# Reading an antibody interface with MJ1583

The starting design is an antibody Fv set against MJ1583, a probable S-adenosyl-L-methionine-binding protein from Methanocaldococcus jannaschii. Every structure and change in binding described here is a prediction, not a measurement.

Target: MYYLKPIGVVEQNENYTVLNIFDEFVEGLDGLKEGDYIIVLVWFHKNDSEEKRKILKVHPRGDINNPLKGVFATRSPYRPNPIGKYTVKIHKIYRNKIFIDKIDAYNETPIIDIKIFSEKLDCPKI

Starting design: VH: QVQLVQSGAEVKKPGASVKVSCKASGYTGQYSPYNWMRQAPGQGLEWMGWIYPYSGTTKYADKFQGRVTFTLDTSISTAYMELSRLRSDDTAVYYCARGEGYASPFPYWGQGTLVTVSS VL: DVVMTQSPLSLPVTLGQPASISCRSSQSLNVFDGYEELHWYLQKPGQSPQLLIYKASKKASGVPDRFSGSGSGTDFTLKISRVEAEDVGVYYCMQKLDDSPTFGQGTKLEIK

In silico complex, binder last:
Amino acid sequence: MYYLKPIGVVEQNENYTVLNIFDEFVEGLDGLKEGDYIIVLVWFHKNDSEEKRKILKVHPRGDINNPLKGVFATRSPYRPNPIGKYTVKIHKIYRNKIFIDKIDAYNETPIIDIKIFSEKLDCPKI
Amino acid sequence: QVQLVQSGAEVKKPGASVKVSCKASGYTGQYSPYNWMRQAPGQGLEWMGWIYPYSGTTKYADKFQGRVTFTLDTSISTAYMELSRLRSDDTAVYYCARGEGYASPFPYWGQGTLVTVSS
Amino acid sequence: DVVMTQSPLSLPVTLGQPASISCRSSQSLNVFDGYEELHWYLQKPGQSPQLLIYKASKKASGVPDRFSGSGSGTDFTLKISRVEAEDVGVYYCMQKLDDSPTFGQGTKLEIK
């Protein structure tokens, strides 16, 4: 069995989203700086139920006129593991707080991981 | 609704210990720390420290380091503050307080627990 | 530790008149643009403290419009536009810059 630990929580501000990293993980922020792009993985905890985890097909964008697609061919929060992914710019780091552009996650959304964005790794050349 | 209910008033002799409980209801998350404050008669508020329910991690104000211990019983949503080697100047009302989340200020306060230390 | 200094410590006010309470910190409480780690509480006689203002200027739930907060950096102000009898109590500013809060000494507001 595999476990995920929250490493922090989302705080919503009027103009920014703030990632509050739990004290025990703050050393993991060493090397991040203003202007960096990061990938933030969150758990959509308010969209998490046994019923919703069983959904494997959705109408894209909620439009019933679109044909059903498998959830893995979409970015739907309805999926077996309701993980959200955001690629965002860092505006400020202060101790355990990372200020980023606003994202649509709820206040107190658990953060499960942060990775540095790399154009070479994250942007496929087509 | 969020409520914090504290244990009742205590009378102690110098040198004894006291353990105050704070039971939370209406909370869903483990991310909001329990903060402990005290207020001596006629005095202002003094922060004693916090315990973070997600991990059990604690932080103690320097003044109380070595005399105070915070613990949790997550099965009953209750935090505890134990203050040892009591002195007469530990006579105060002790409060627990919590925020909406990890980083928030404290909209939720317990009713307070008077601890009187006298010989 | 961050030292919080309130002024005045005693504030007698006539009903219906404005009141102003100052709070100064020993270091800047500005973390980022518009993000101030300064909060205001009211402790009414015989009661637990209640949150009035958070992040310097944002009213907590249920707080009347006559209360407002302002300031940035090291200097902050709580204003009551028209004092009512229910506003009696002790007002505290609190900083929470590094999750280790400290409080000002308190300002006792009384009706004269």
């Amino acid at each position: 069995m595999y476990y995920l630990k929250p490493i922090g929580v989302v705080e919503q501000n009027e103009n920014y989203t703030v990632l509050n990293i739990f004290d025990e993980f703050v050393e993991g922020l060493d090397g991040l700086k203003e202007g960096d792009y990061i990938i933030v993985l969150v758990w959509f905890h308010k969209n998490d139920s046994e019923e919703k985890r069983k959904i494997l097909k959705v109408h894209p964008r909620g439009d019933i006129n679109n044909p059903l697609k498998g959830v893995f061919a979409t970015r739907s929060p309805y999926r077996p593991n309701p993980i959200g992914k955001y690629t965002v710019k860092i505006h400020k780091i202060y101790r355990n707080k990372i200020f980023i552009d606003k994202i649509d996650a709820y206040n107190e959304t658990p953060i499960i991981d942060i990775k540095i964005f790399s154009e070479k790794l994250d942007c496929p050349k087509i | 609704q969020v409520q914090l209910v504290q244990s009742g008033a205590e009378v102690k002799k110098p040198g004894a210990s006291v353990k105050v409980s704070c039971k939370a209801s209406g909370y869903t998350g483990q991310y909001s720390p329990y903060n402990w404050m005290r207020q001596a008669p006629g005095q202002g508020l003094e922060w004693m420290g916090w315990i973070y329910p997600y991990s059990g991690t604690t932080k103690y104000a320097d003044k109380f380091q070595g005399r105070v211990t915070f613990t949790l019983d997550t099965s009953i949503s209750t935090a505890y503050m134990e203050l040892s080697r009591l002195r007469s100047d530990d006579t105060a009302v002790y409060y627990c307080a919590r925020g909406e989340g990890y980083a928030s200020p404290f909209p939720y306060w317990g009713q307070g627990t008077l601890v009187t230390v006298s010989s | 530790d961050v030292v919080m200094t309130q002024s005045p410590l005693s504030l007698p006010v006539t009903l219906g008149q404005p009141a102003s309470i100052s709070c100064r910190s020993s270091q800047s409480l500005n973390v980022f643009d518009g993000y101030e780690e300064l909060h205001w509480y009211l402790q009414k006689p015989g009661q637990s403290p209640q949150l009035l203002i958070y992040k310097a200027s944002k009213k907590a739930s249920g707080v009347p419009d006559r209360f407002s907060g302002s300031g940035s950096g090291t200097d902050f102000t709580l204003k009551i536009s028209r004092v009512e009898a229910e506003d009696v109590g002790v007002y505290y500013c609190m900083q929470k810059l590094d999750d280790s809060p400290t409080f000002g000494q308190g300002t006792k507001l009384e009706i004269k």

Numbering runs sequentially along each chain. Heavy-chain Y31 lies across target P6, V9, F22 and P110. Light-chain V31, F32 and Y35 gather around F99 on the target's strands, while light-chain E37, K55 and D98 form salt bridges with target K97, E11 and R95, respectively.

Each variant is built from and compared with the template, the best design so far.

## 1. Heavy-chain T28I and light-chain F32Y

Could this pair tighten the binder's hold? No, the predicted hold stays similar. Heavy-chain position 28 makes no lasting contact either way. Light-chain Y32 keeps an aromatic ring against target Y16, H91, K92 and F99, and its hydroxyl appears to add little.

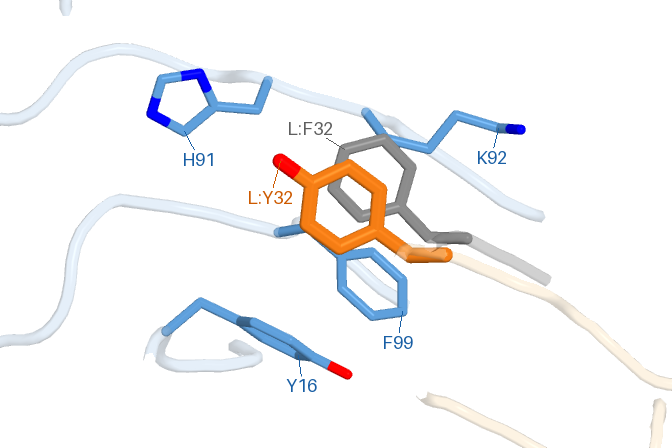
Light-chain F32Y is shown with the old side chain gray, the new one orange, and target Y16, H91, K92 and F99 blue. Only one of the repeated predictions is pictured each time, with dashes for its possible hydrogen bonds; the text follows the consensus of the predictions, so the two can differ.

## 2. Light-chain D98M

What is D98M likely to do to binding? It is predicted to diminish it greatly. In CDR-L3, aspartate makes a salt bridge with target R95 and a hydrogen bond to Y94. Methionine rests against target V26, R95 and N96, but nonpolar contact seems a poor substitute beside a positive charge.

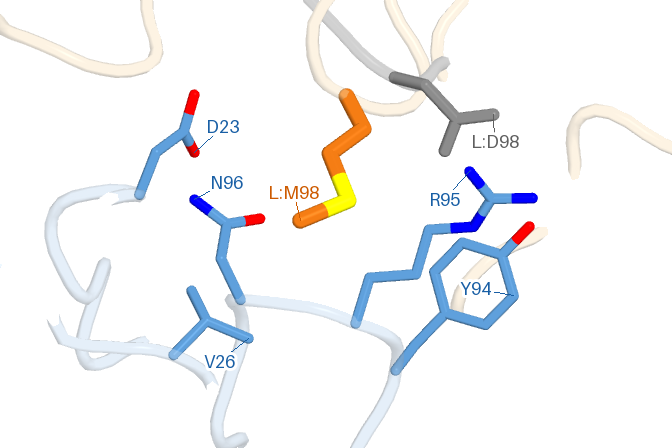
Light-chain D98M appears with target D23, V26, Y94, R95 and N96.

## 3. Light-chain E37G

Does E37G reduce how well the binder holds on? Yes, the modelled hold is reduced. The salt bridge to target K97 disappears, and light-chain V31 and F32 lose some packing. Glycine may leave a gap or loosen CDR-L1, so the missing charge need not be the cause.

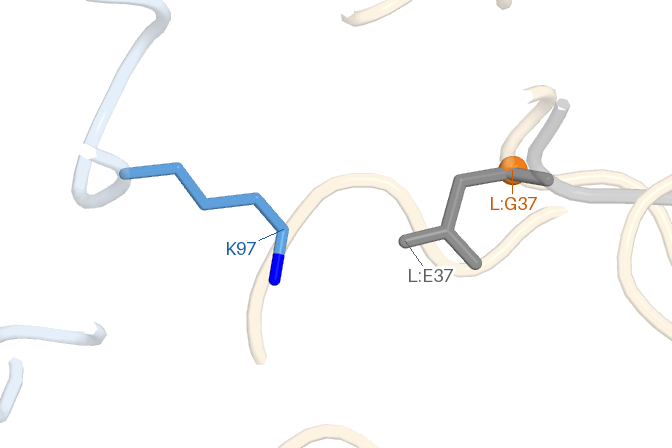
Light-chain E37G is drawn with target K97.

## 4. Heavy-chain S55R and light-chain D33Y

Could these mutations give a tighter grip? No, the computed grip is much the same. Heavy-chain R55 bridges to target E24, which serine only grazes, but also approaches the positive K5, so attraction and repulsion may cancel. Light-chain Y33 gains a backbone hydrogen bond to target Y16.

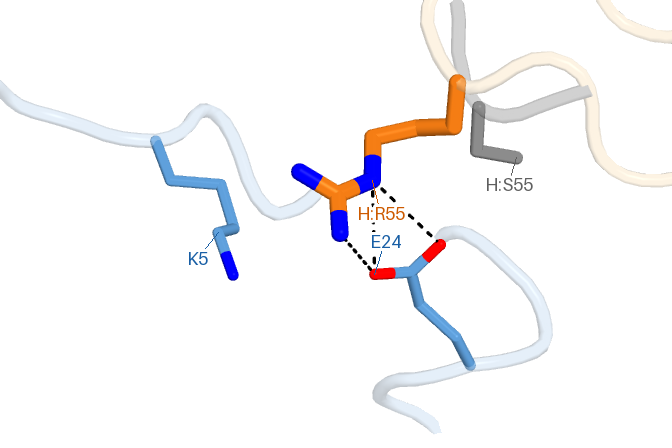
Heavy-chain S55R is shown with target K5 and E24.

## 5. Light-chain F32L and D98W

How is binding likely to respond to this pair? It is expected to fall sharply. Light-chain L32 keeps target F99 but loses Y16, H91 and K92. Light-chain W98 trades the salt bridge to target R95 for bulky packing, and the whole binder shifts. Either mutation could contribute.

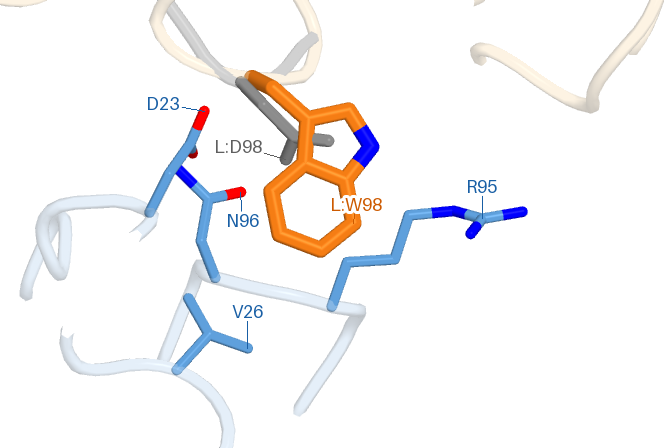
Light-chain D98W appears with target D23, V26, R95 and N96, with the old binder overlaid on the new pose.

## 6. Heavy-chain Y52R

Does Y52R weaken the hold? No, the predicted hold becomes firmer, and this variant becomes the template. In CDR-H2, tyrosine leans on target F22, whereas arginine forms a salt bridge with D23. A positive charge suits this acidic helix, though removing a poorly suited ring may matter as much.

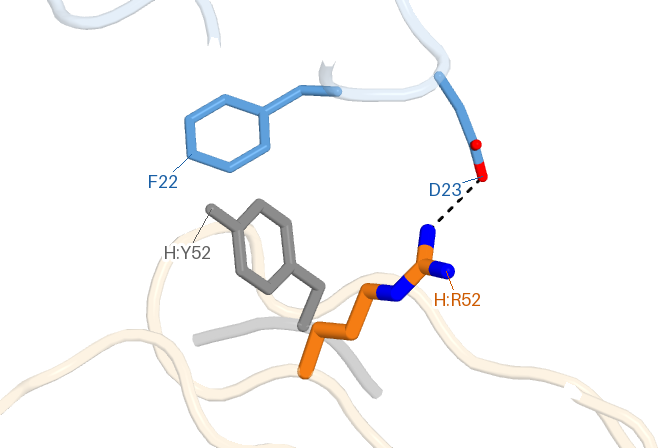
Heavy-chain Y52R is drawn with target F22 and D23.

## 7. Heavy-chain Y102I with light-chain D33W, K55F and K58H

Could this set secure a tighter hold? No, the predicted hold is far looser. In the template, heavy-chain Y102 covers target V9, N20 and F22, while light-chain K55 bonds with target E11 and N13. Losing these could be costly, but the variant cannot be placed reliably, so its contacts are unknown.

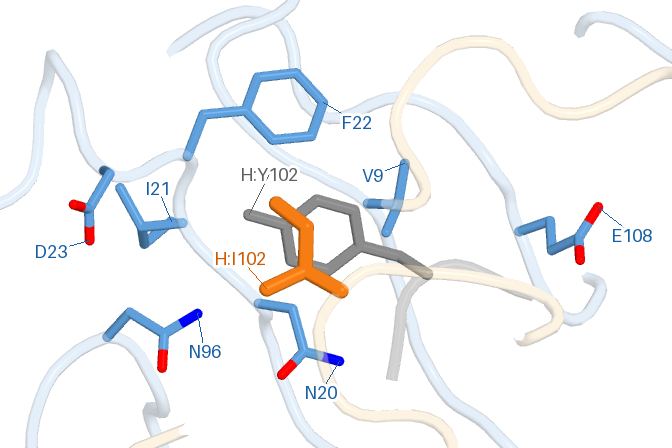
Heavy-chain Y102I appears with target residues including V9, N20, F22 and E108.

## 8. Heavy-chain Y31F and light-chain V31I

What are these mutations likely to do to binding? Likely nothing, by the prediction. Heavy-chain F31 keeps target P6, V9 and F22 and adds P110. Light-chain I31 keeps target Y94 and F99 and adds K97. Both preserve hydrophobic packing, which may explain the tie.

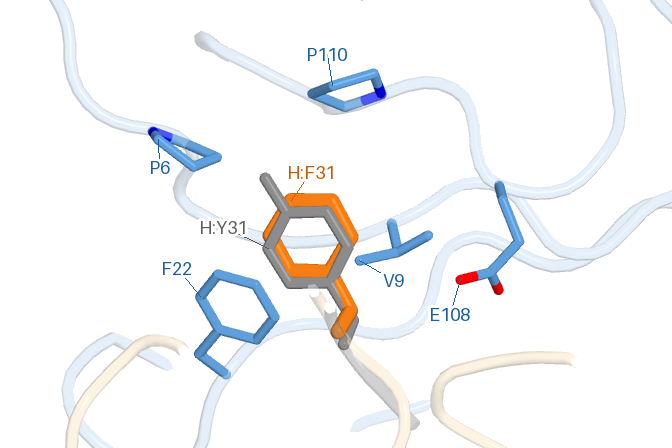
Heavy-chain Y31F is shown with target P6, V9, F22, E108 and P110.

## 9. Heavy-chain Y31F and S104E with light-chain V31I and F32Y

Does this combination reduce the hold? Yes, the computed hold is reduced. The conservative mutations keep their packing, while heavy-chain position 104 goes from no lasting contact to brushing target N107. Its new charge is a suspect, but it is not tested alone, and the contacts offer no clear explanation.

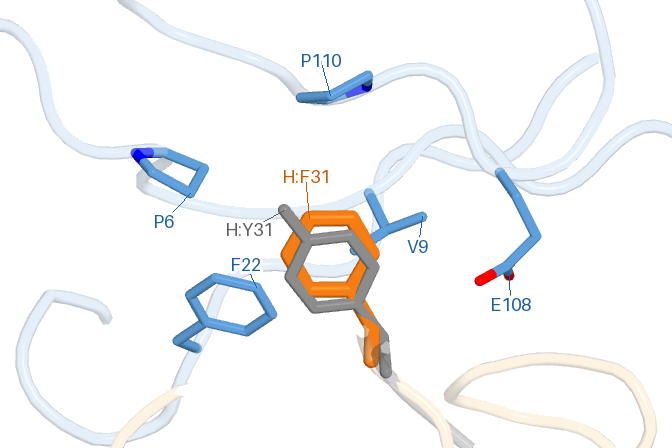
Heavy-chain Y31F is drawn with target P6, V9, F22, E108 and P110.

## 10. Light-chain V31I and F32Y

Could these neighbouring mutations tighten the grip? No, the modelled grip stays similar. Light-chain I31 again reaches target K97, while light-chain Y32 loses target Y16 but retains H91, K92 and F99. The strands remain covered much as before.

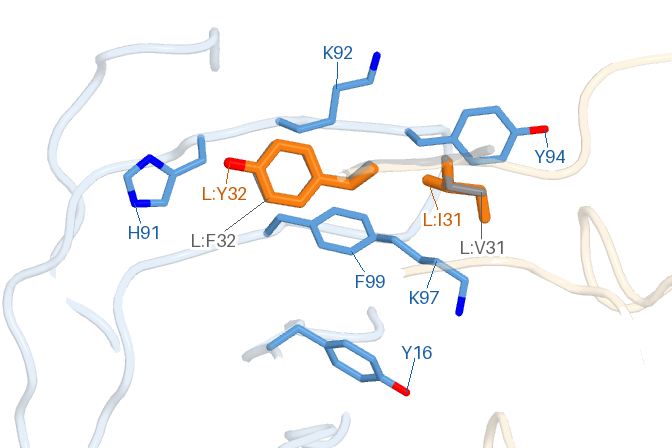
Light-chain V31I and F32Y appear with target Y16, H91, K92, Y94, K97 and F99.

## 11. Heavy-chain G29S and light-chain V31I

What is this pair likely to do to binding? It is predicted to enhance it, and both mutations enter the template. Heavy-chain S29 hydrogen-bonds to target E108, where glycine makes no lasting contact, and light-chain I31 adds target K97. Earlier variants with V31I bring no gain, which hints at the serine, though neither mutation is tested alone.

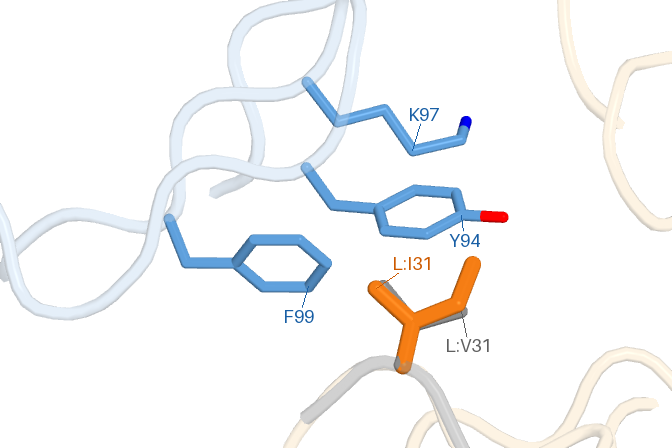
Light-chain V31I is shown with target Y94, K97 and F99.

## 12. Heavy-chain A103T

Does A103T loosen the hold? Yes, the predicted hold is looser. This CDR-H3 alanine only skims target E11, N20 and K97. Threonine hydrogen-bonds to E11 and presses on N20, but light-chain F32 and D33 lose contact with target Y16. The branched side chain may disturb the surrounding fit.

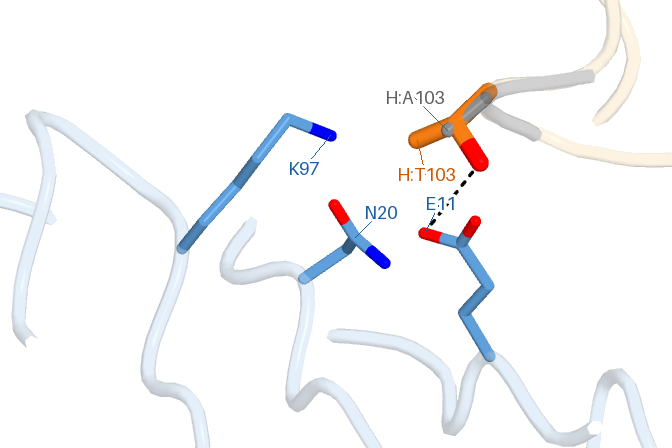
Heavy-chain A103T appears with target E11, N20 and K97.

## 13. Heavy-chain T57V with light-chain E37L, K59R and D99S

Could this set give a tighter hold? Yes, the computed hold is slightly tighter, and all four mutations join the template. Heavy-chain V57 newly meets target E24, light-chain S99 gains a hydrogen bond to target D23, and heavy-chain R52 moves its salt bridge from D23 to E24. Light-chain L37 only grazes target K97, like the glutamate it replaces, and light-chain position 59 stays out of contact. No single mutation can be credited.

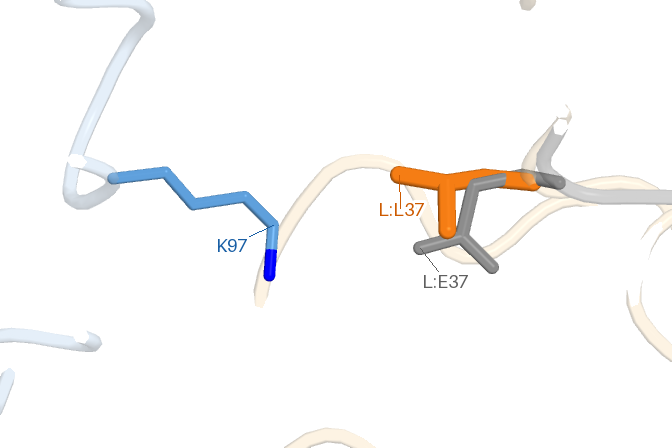
Light-chain E37L is drawn with target K97.

## 14. Heavy-chain Y31F and light-chain F32Y

How are these aromatic swaps likely to affect binding? Little change is expected. Each ring keeps the same target partners, suggesting that the ring matters more than the hydroxyl at both positions.

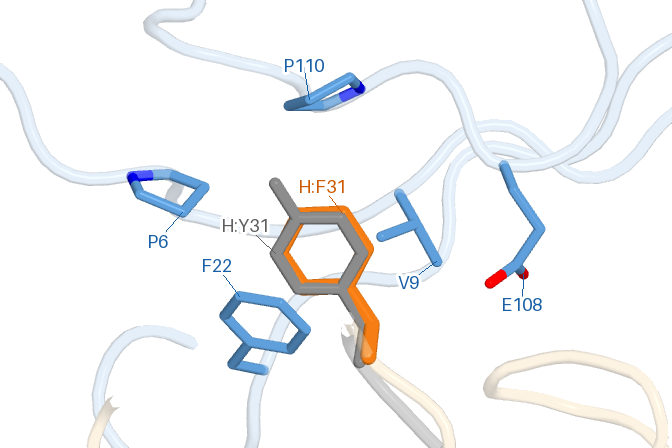
Heavy-chain Y31F appears with target P6, V9, F22, E108 and P110.

## 15. Heavy-chain W50F and R52I

Do these mutations reduce the hold? No, the modelled hold is essentially unaffected. Heavy-chain F50 gives up contact with target D23, and heavy-chain I52 loses target F22 and the salt bridge to E24. The contacts do not explain the tie, but that bridge appears dispensable here.

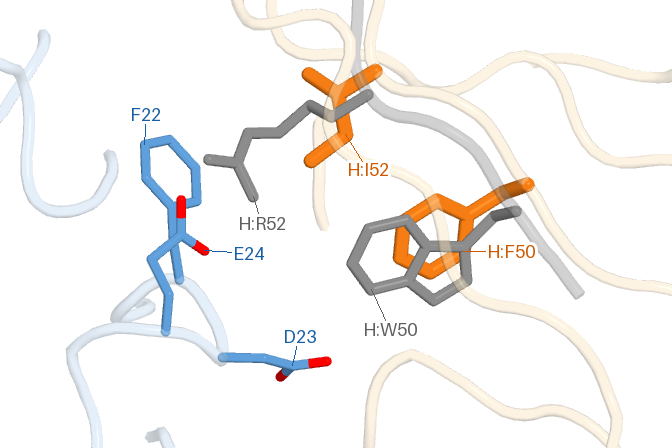
Heavy-chain W50F and R52I are shown with target F22, D23 and E24.

## 16. Heavy-chain W50H and R52Y with light-chain Y35H and K55Y

Could this combination strengthen the grip? No, the predicted grip is far looser. Light-chain H35 retains target N13 and Y16 but loses E11, V18, K97 and F99. Light-chain Y55 offers target E11 a hydrogen bond in place of a salt bridge, and the heavy-chain mutations shed most of their contact with target F22, D23 and E24. The cost may be shared.

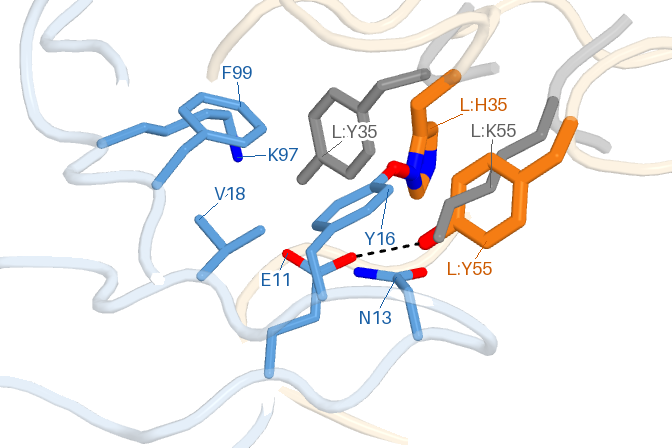
Light-chain Y35H and K55Y appear with target E11, N13, Y16, V18, K97 and F99.

## 17. Light-chain D33P

What is D33P likely to do to binding? Next to nothing is predicted. Proline loses the backbone hydrogen bond to target Y16 and merely brushes it, while light-chain I31 regains target K97. The loop seems able to spare that bond.

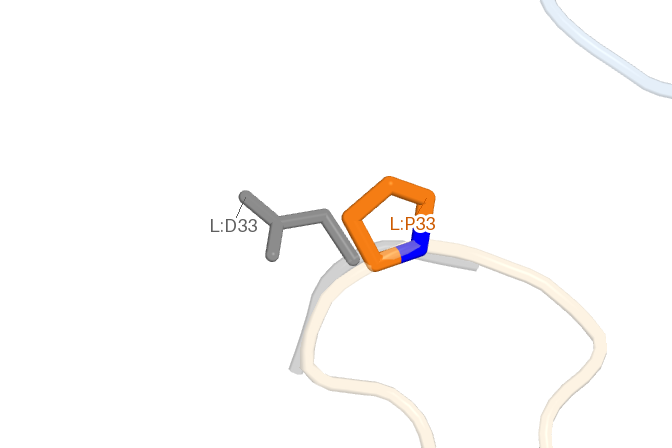
Light-chain D33P is shown with no target residue near enough to draw.

## 18. Heavy-chain Y31F, Y34F, R52Q and G101S

Does this set weaken the hold? No, the computed hold is about the same. Heavy-chain Q52 loses the bridge to target E24, while heavy-chain S101 meets target E108 more fully than glycine does. Heavy-chain F31 keeps its partners, and position 34 still has none. The effects may be small or may offset one another.

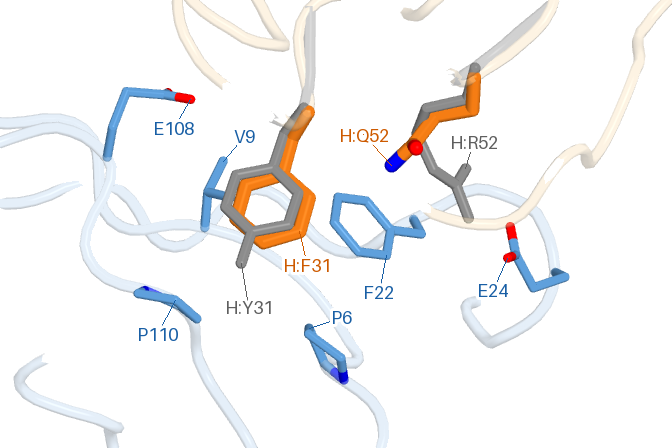
Heavy-chain Y31F and R52Q appear with target P6, V9, F22, E24, E108 and P110.

## The final design and what the target wants

Variant 13 is the best overall, with far better predicted binding than the starting design and a confidently modelled interface. It carries heavy-chain G29S, Y52R and T57V, and light-chain V31I, E37L, K59R and D99S.

Final design: VH: QVQLVQSGAEVKKPGASVKVSCKASGYTSQYSPYNWMRQAPGQGLEWMGWIRPYSGVTKYADKFQGRVTFTLDTSISTAYMELSRLRSDDTAVYYCARGEGYASPFPYWGQGTLVTVSS VL: DVVMTQSPLSLPVTLGQPASISCRSSQSLNIFDGYELLHWYLQKPGQSPQLLIYKASKRASGVPDRFSGSGSGTDFTLKISRVEAEDVGVYYCMQKLDSSPTFGQGTKLEIK

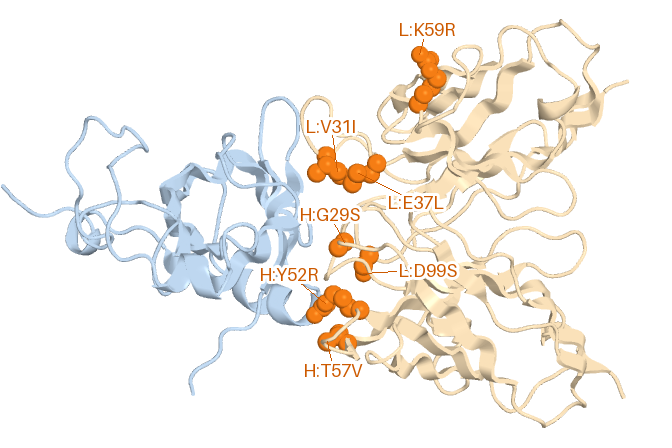
The final complex shows the target in pale blue, the binder in pale orange, and side chains that differ from the start as orange spheres.

The predictions favor aromatic rings over two target surfaces: heavy-chain Y31 and Y102 around target V9 and F22, and light-chain F32 and Y35 around target Y16 and F99. Either phenylalanine or tyrosine serves at heavy-chain 31 and light-chain 32.

Around those rings, they favor complementary polar groups, most clearly light-chain D98 against target R95. The best design also sets light-chain K55 against target E11, heavy-chain S29 against target E108, and light-chain S99 against target D23, though these are tested only in combinations. At heavy-chain 52, arginine is favored over tyrosine, yet isoleucine and glutamine are tolerated alongside other mutations.

The predictions argue against large nonpolar residues at light-chain 98, glycine at light-chain 37 and threonine at heavy-chain 103. Combinations that replace light-chain K55 along with heavy-chain Y102 or light-chain Y35 also fare badly. A new contact is best weighed against the contacts it displaces.